An arginine, a long side chain tipped with positive charge, stands on a helix beside a leucine, a phenylalanine and a histidine in the site considered here. The target is secoisolariciresinol dehydrogenase from Pentapetalae, possibly just one domain of it, and the binder is a nanobody. Every structure and verdict below comes from computation, with no affinity measured.

Target sequence: MSANSSATPITKILDGKVALITGGASGIGESTTRLFVRHGAKVLIVDVQDDFGHSVCKDIGSDSISYIHCDVTNESNVEKAMDMAISKYGKLDIMFNNTGISSNIGSQI

Starting nanobody: QVQLQESGGGLVQPGGSLRLSCAASGRTSGIAAMSWFRQAPGKEREFVATAMVLTDFTFYADSVQGRFTVSRDNAKNTVYLQMNSLKPEDTAVYYCAIDQLTSKGDFEDYWGQGTQVTVSS

Predicted structure:
């Protein structure tokens, strides 16, 4: 008899979801990145802090994380990052804007 | 150690509403997300909704999106689940869960005991 028969562990909350996280290389954005990957998401970090972004990707060490340099004030940079999420992971489900607290941009699409 | 106390469950007719609460107490530093799961008799526990602690981000299971709203009271370390337009298939034990960041930088999860919600005519 399965004692657990449960299916959705906390690490599967975002399973199958693809997120783009701006400012995801440090601070609250990095914490959000790590939490999303813990929950089973594929995450594209967009940031201007290349050393930090690459370090997060190396520390997590999986195919579920990628980094692209992106200045979020530049619309073509943002479009390229969105296109990369789609080309690499097949879709984009969540856009999380971590440029400040209380932003409504970070939301489930 | 952190402790989670759910409340607000009960019996309600289809189309009705309930509001669940989950208060975290004890060692509450490092809570990163507060989530709701549910388990119906004979079914697997399934995700319902999550709210991040430091941002406005919320995320919902498809089956409840548009009917349920998760929110937080930061001062009280409490997460709420407002459940509207309830259906018989929403009948379940609802569990509160948290992701808590440890001093080592890893996450641990903790679970409440659950509160029963019954939607029945």
């Amino acid at each position: 008899m399965s004692a657990n028969s449960s299916a959705t562990p906390i690490t599967k909350i975002l399973d199958g979801k693809v997120a783009l996280i701006t400012g995801g290389a440090s601070g609250i954005g990095e914490s959000t990145t790590r939490l999303f990957v813990r929950h089973g998401a594929k995450v594209l970090i967009v940031d201007v802090q290349d050393d930090f972004g690459h370090s997060v990707c190396k520390d997590i060490g999986s195919d579920s994380i990628s980094y692209i340099h992106c200045d979020v004030t530049n619309e073509s940079n943002v479009e390229k990052a969105m296109d990369m999420a789609i080309s690499k992971y097949g879709k984009l489900d969540i856009m999380f804007n971590n440029t400040g607290i209380s932003s409504n941009i970070g939301s489930q699409i | 150690q952190v402790q989670l106390q759910e409340s607000g469950g009960g019996l309600v007719q289809p189309g009705g509403s309930l509001r669940l609460s989950c208060a975290a107490s004890g060692r509450t530093s490092g809570i990163a997300a507060m989530s709701w799961f549910r388990q119906a008799p004979g079914k697997e526990r399934e995700f319902v909704a999550t709210a991040m602690v430091l941002t406005d981000f919320t995320f919902y299971a498809d089956s409840v999106q548009g009917r349920f709203t998760v929110s937080r009271d930061n001062a009280k370390n409490t997460v709420y689940l407002q459940m509207n337009s309830l259906k018989p298939e929403d009948t379940a034990v609802y569990y509160c869960a948290i992701d808590q960041l440890t001093s080592k930088g890893d996450f641990e999860d903790y679970w409440g005991q659950g509160t029963q919600v019954t939607v029945s005519s």

Numbering runs sequentially along each chain, without an antibody scheme. Substitutions are always in the binder, and each candidate is made from and compared with the parent sequence, the best design so far.

The first candidate combines S35Y in CDR1, D56L and F57L in CDR2, and E108D in CDR3, and it ranks lower. Binder F57 lies against target F36, I94, F96, G106 and S107, whereas leucine retains only F36 and G106 in a shifted pose. The new tyrosine reaches target I10 and hydrogen bonds to H39, and the other two positions make no lasting contact. The reduced hydrophobic cover may outweigh the added bond.

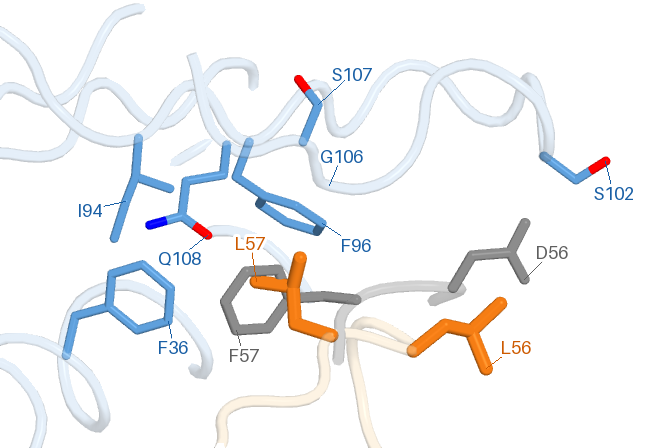
F57L and D56L near target F36, I94 and F96, with old side chains gray, new ones orange and target residues blue. Only one of the repeated predictions is pictured each time, with dashes for its possible hydrogen bonds; the discussion ignores those that don't recur across predictions.

With F59S in CDR2 and D99E, E108D and D109F in CDR3, predicted affinity falls steeply. No reliable pose emerges. In the parent, binder F59 covers target I13, L14 and I94, while both aspartates form salt bridges with target R38. Losing a ring and a charge together could be responsible.

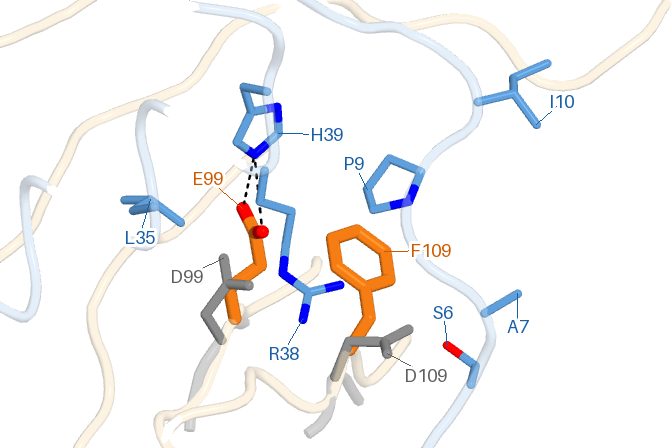
D99E and D109F near target I10, L35, R38 and H39.

F57R, D99A, F107L and D109Q together are predicted to be very harmful. The complex cannot be modelled with confidence. These substitutions remove both acidic partners of target R38, shrink the CDR3 ring beside it and put a charge against a hydrophobic patch, so there are several possible causes.

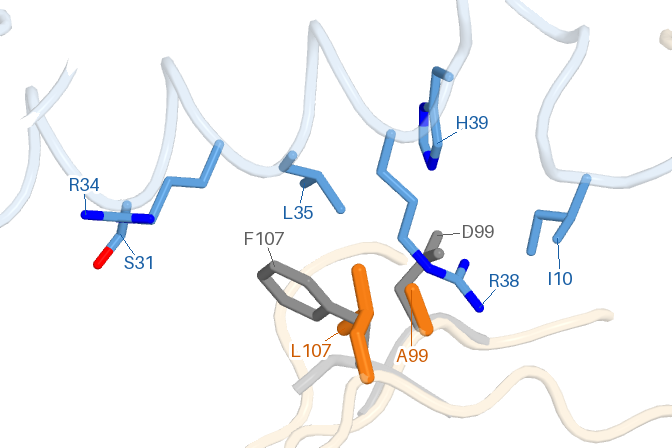
F107L and D99A laid onto the parent's pose, near target R34, L35, R38 and H39.

A33K, alone in CDR1, ranks far lower. The alanine only grazes target L35, and the lysine candidate has no dependable pose. A long, positively charged side chain probably suits this partly nonpolar spot poorly.

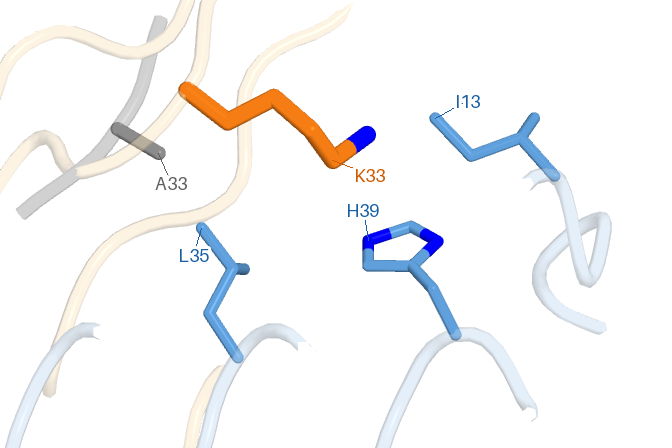
A33K near target I13, L35 and H39.

Predicted affinity drops sharply for the combination of S35G, F57W, F59L and E108D. The pose moves, and tryptophan keeps target F36 and F96 but loses I94. Leucine merely brushes target I13 and L14, where binder F59 packed, and positions 35 and 108 lose their faint contacts. Hydrophobicity without the matching shape appears insufficient.

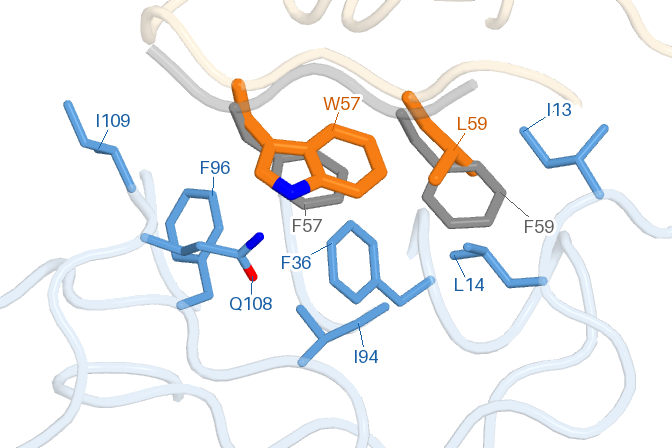
F57W and F59L near target I13, L14, F36, I94 and F96.

A candidate carrying S35L, D56N, I98F and D99E is predicted to be harmless but no better, and the parent stays. Despite a shift in pose, glutamate preserves the salt bridge to target R38 and the hydrogen bond to H39, suggesting that either acid can serve at position 99. The new leucine meets target I10, while positions 56 and 98 touch little or nothing.

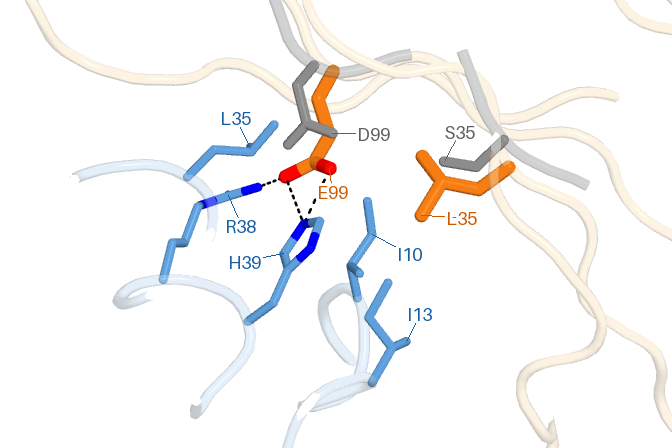
D99E and S35L near target I10, I13, R38 and H39.

F107Y, in CDR3, is predicted to be helpful and gives a new parent sequence. Like phenylalanine, tyrosine rests on target L35 and R38, and its backbone hydrogen bonds to R38. Its packing with target R34 lapses, as does that of binder L54 with target I28. These contacts do not explain the gain.

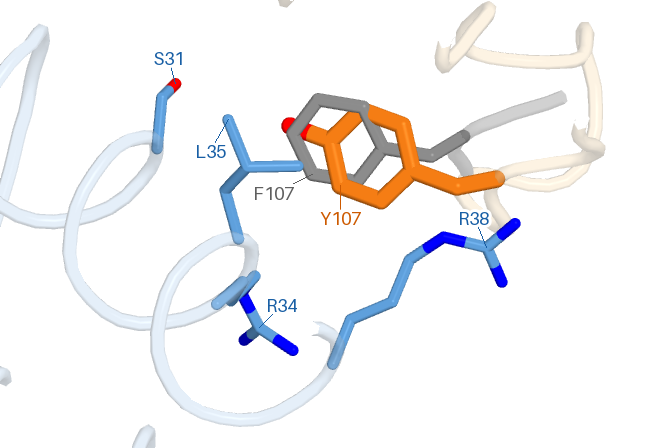
F107Y near target S31, R34, L35 and R38.

With F57Y, predicted affinity falls a long way. In this parent the phenylalanine spans target F36, I94 and F96, but tyrosine keeps only F96 as the pose shifts. A hydroxyl is costly to bury without a hydrogen bonding partner, which may be the difficulty here.

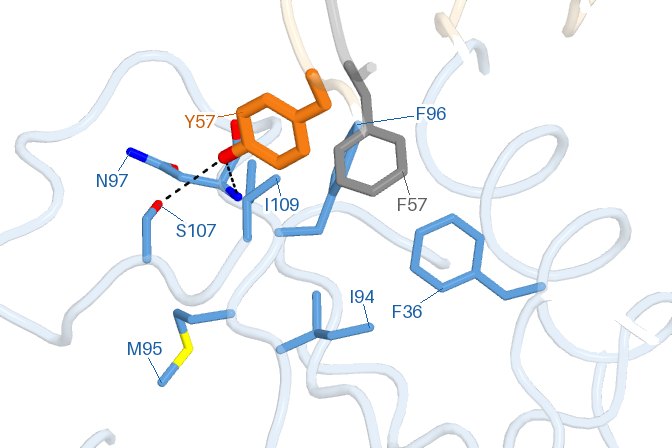
F57Y near target F36, I94 and F96.

S29F and A33L in CDR1, M52L in CDR2 and D109E in CDR3 rank higher as a set, and all four pass into the parent sequence. In an adjusted pose, binder L33 packs against target H39, which alanine hardly reached. Position 52 keeps target T32 and exchanges L35 and F36 for F96. Binder E109 gives up the salt bridge to target R38, but adds packing with P9 and a hydrogen bond to the backbone of I10. Position 29 makes no stable contact. Binder I31 and L101 also meet target S31, so the gain may reflect a better overall fit, and no single substitution can claim it.

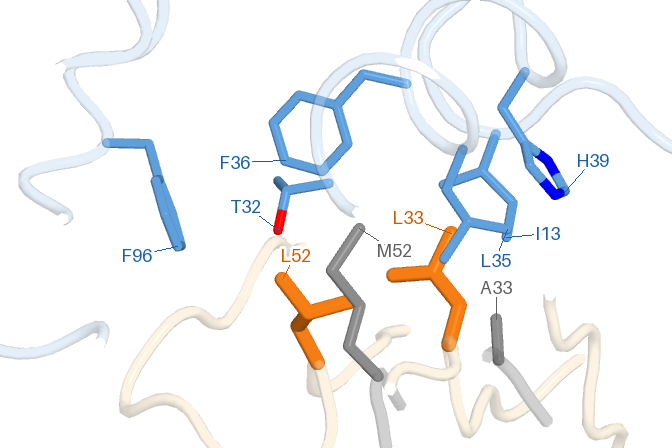
M52L and A33L near target T32, L35, F36, H39 and F96.

L33Q is predicted to be strongly harmful. Glutamine still touches target H39 and adds I13, and the shifted pose even restores the salt bridge from binder E109 to target R38. The contacts alone do not account for the loss, but together with the lysine result it suggests that position 33 prefers a nonpolar side chain.

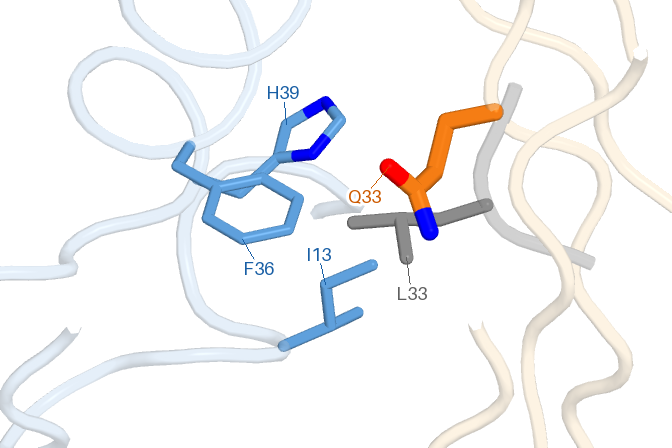
L33Q near target I13, F36 and H39.

F57Y, made now in the updated parent, ranks far lower. Of target F36, I94 and F96, tyrosine holds only I94, and binder E109 loses its packing with target I10. The same result in two backgrounds strengthens the inference that this patch disfavors a hydroxyl.

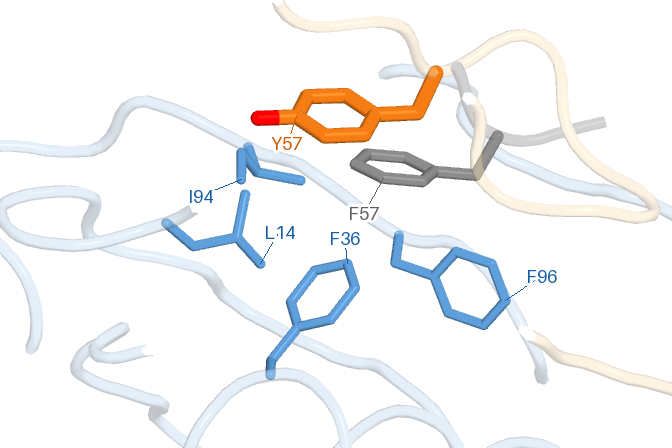
F57Y near target L14, F36, I94 and F96.

Predicted affinity falls with T55A, F57V, F59I and D99M. The pose shifts, with alanine still on target F96, but valine reaches only I94 and isoleucine loses K17. Methionine touches target H39 without the aspartate's hydrogen bond or its salt bridge to R38. Smaller side chains and the missing charge may both contribute.

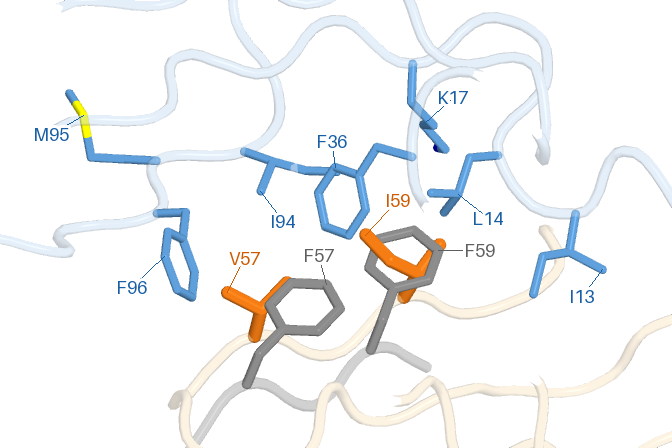
F59I and F57V near target L14, K17, F36, I94 and F96.

E108H leaves the ranking essentially unchanged and is not kept. Neither side chain holds a contact with the target, although binder L101 gains one with target L35. This CDR3 position seems to contribute little.

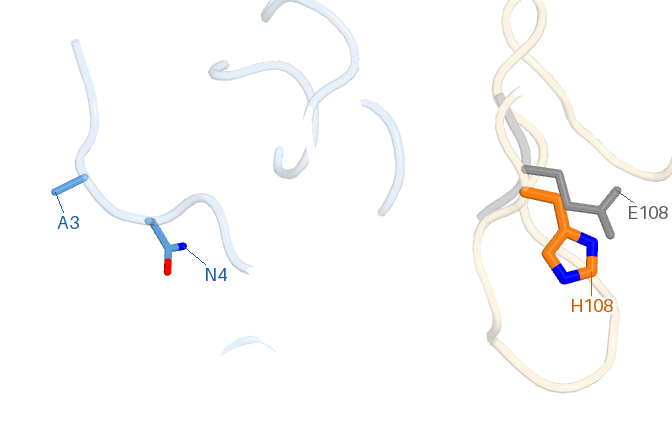
E108H near target A3 and N4.

The reversion Y107F is predicted to be harmless, with no gain, so tyrosine stays. In this parent the tyrosine hydrogen bonds to the backbone of target R34. Phenylalanine lacks that bond but packs against R34, L35 and R38 in a shifted pose. The earlier advantage of tyrosine thus appears to depend on the surrounding sequence.

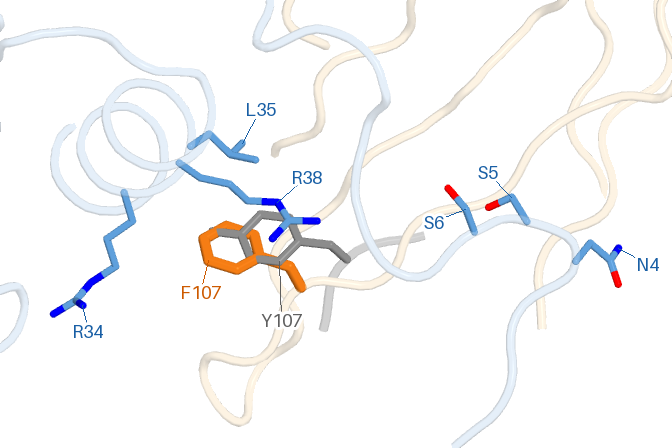
Y107F near target R34, L35 and R38.

F59G ranks lower. The ring packs against target L14, K17 and I94, whereas glycine only skims target I109 after the pose moves. Because this substitution stands alone, it supports a real contribution from the side chain, probably through burial of nonpolar surface.

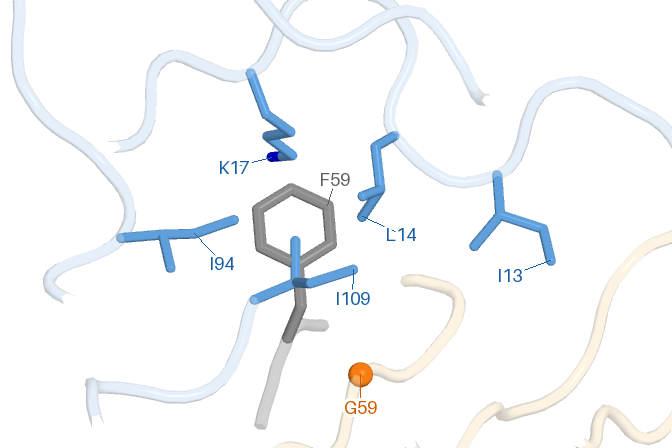
F59G near target I13, L14, K17, I94 and I109.

For L54G, predicted affinity holds about level, and the parent is retained. This CDR2 leucine has only a glancing contact with target I28, and glycine has none. Removing a hydrophobic side chain seems to cost little when it covers so little.

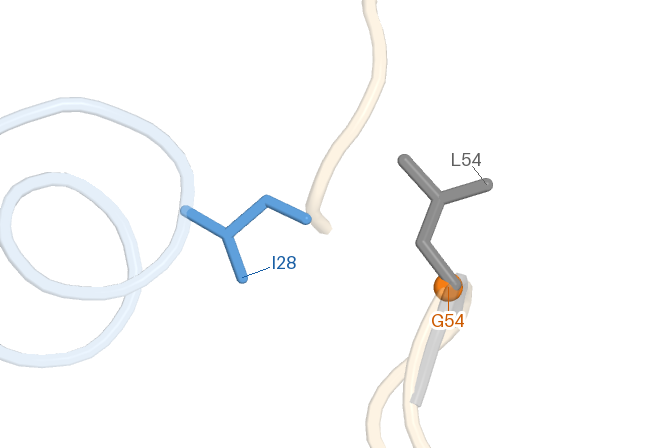
L54G near target I28.

Combining T50P, L54I, Y107F and E108R is predicted to be severely harmful. No trustworthy pose is found. Y107F is tolerated alone, and positions 54 and 108 each accept another substitution. Suspicion therefore falls on proline, which could distort the backbone entering CDR2, or on the added positive charge, but neither is isolated.

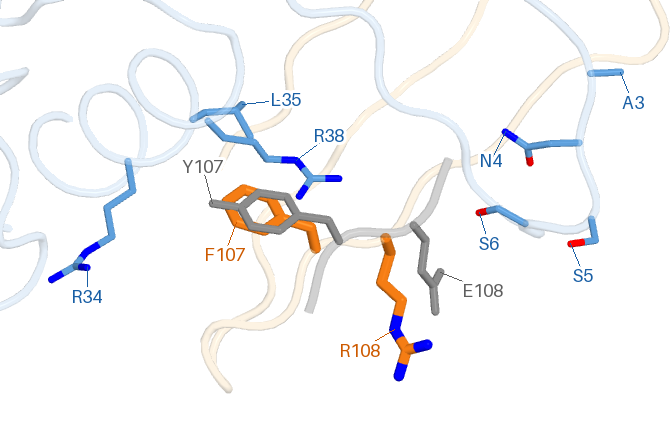
Y107F and E108R near target R34, L35 and R38.

L52V lowers predicted affinity. Leucine reaches target T32 and F96, while valine contacts only F36. The shorter side chain, branched close to the backbone, probably cannot span the gap between the target's helix and strand.

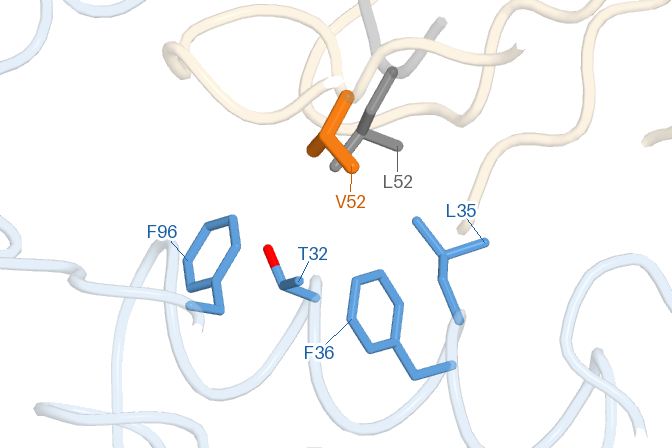
L52V near target T32, L35, F36 and F96.

The candidate with I31N, L54Q, T55L and F57I ranks much lower. Asparagine gains hydrogen bonds to target S31 and T32 but gives up L35, and all three new residues at 31, 54 and 55 touch target I28. In the shifted pose, however, isoleucine at 57 keeps only target F96, which binder L52 loses. The new contacts at the edge apparently fail to repay the disturbance of the hydrophobic center.

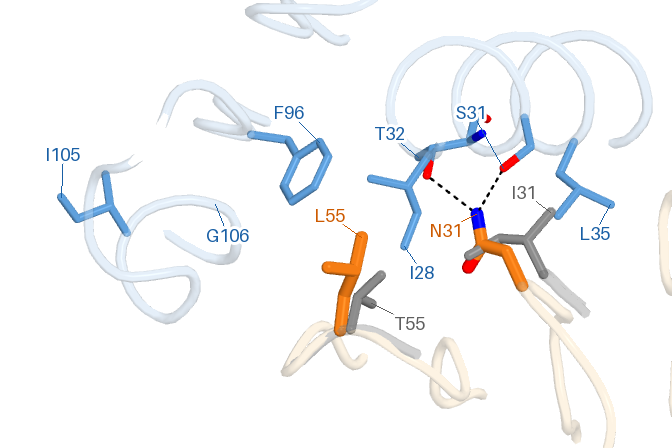
I31N and T55L near target I28, S31, T32, L35 and F96.

The best design overall carries S29F, A33L, M52L, F107Y and D109E. It ranks far higher than the starting nanobody, and its interface is predicted with confidence.

Final nanobody: QVQLQESGGGLVQPGGSLRLSCAASGRTFGIALMSWFRQAPGKEREFVATALVLTDFTFYADSVQGRFTVSRDNAKNTVYLQMNSLKPEDTAVYYCAIDQLTSKGDYEEYWGQGTQVTVSS

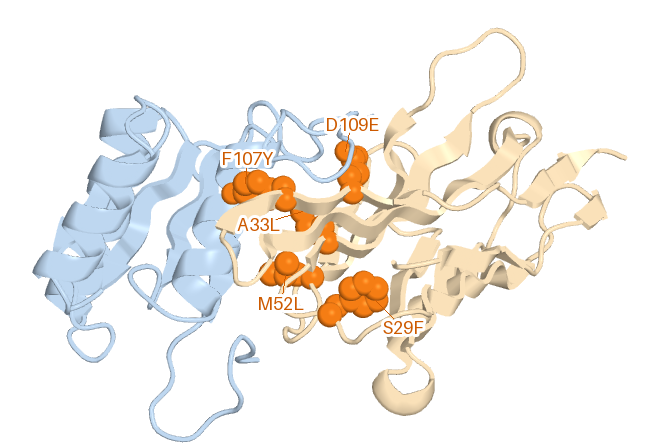
The whole final complex, with the target pale blue, the binder pale orange and side chains that differ from the start as orange spheres.

The predictions favor a binder that covers the target's hydrophobic patch with two phenylalanines: F57 against target F36, I94 and F96, and F59 against target L14, K17 and I94. Beside them, leucine is preferred to valine at 52, and a nonpolar residue such as leucine suits position 33, facing target H39. Target R38 and H39 appear to want an acid at binder position 99, with tyrosine or phenylalanine at 107 lying over target L35 and R38. Binder E109 and the framework residues F37, F47 and W111 extend the modelled interface along the target's loop from P9 to I13.

Positions 54 and 108 offer some freedom. The predictions argue against a hydroxyl at 57, a long polar or charged side chain at 33, and shrinking the side chain at 52 or 59. Extra hydrogen bonds are not expected to make up for lost packing in the hydrophobic patch.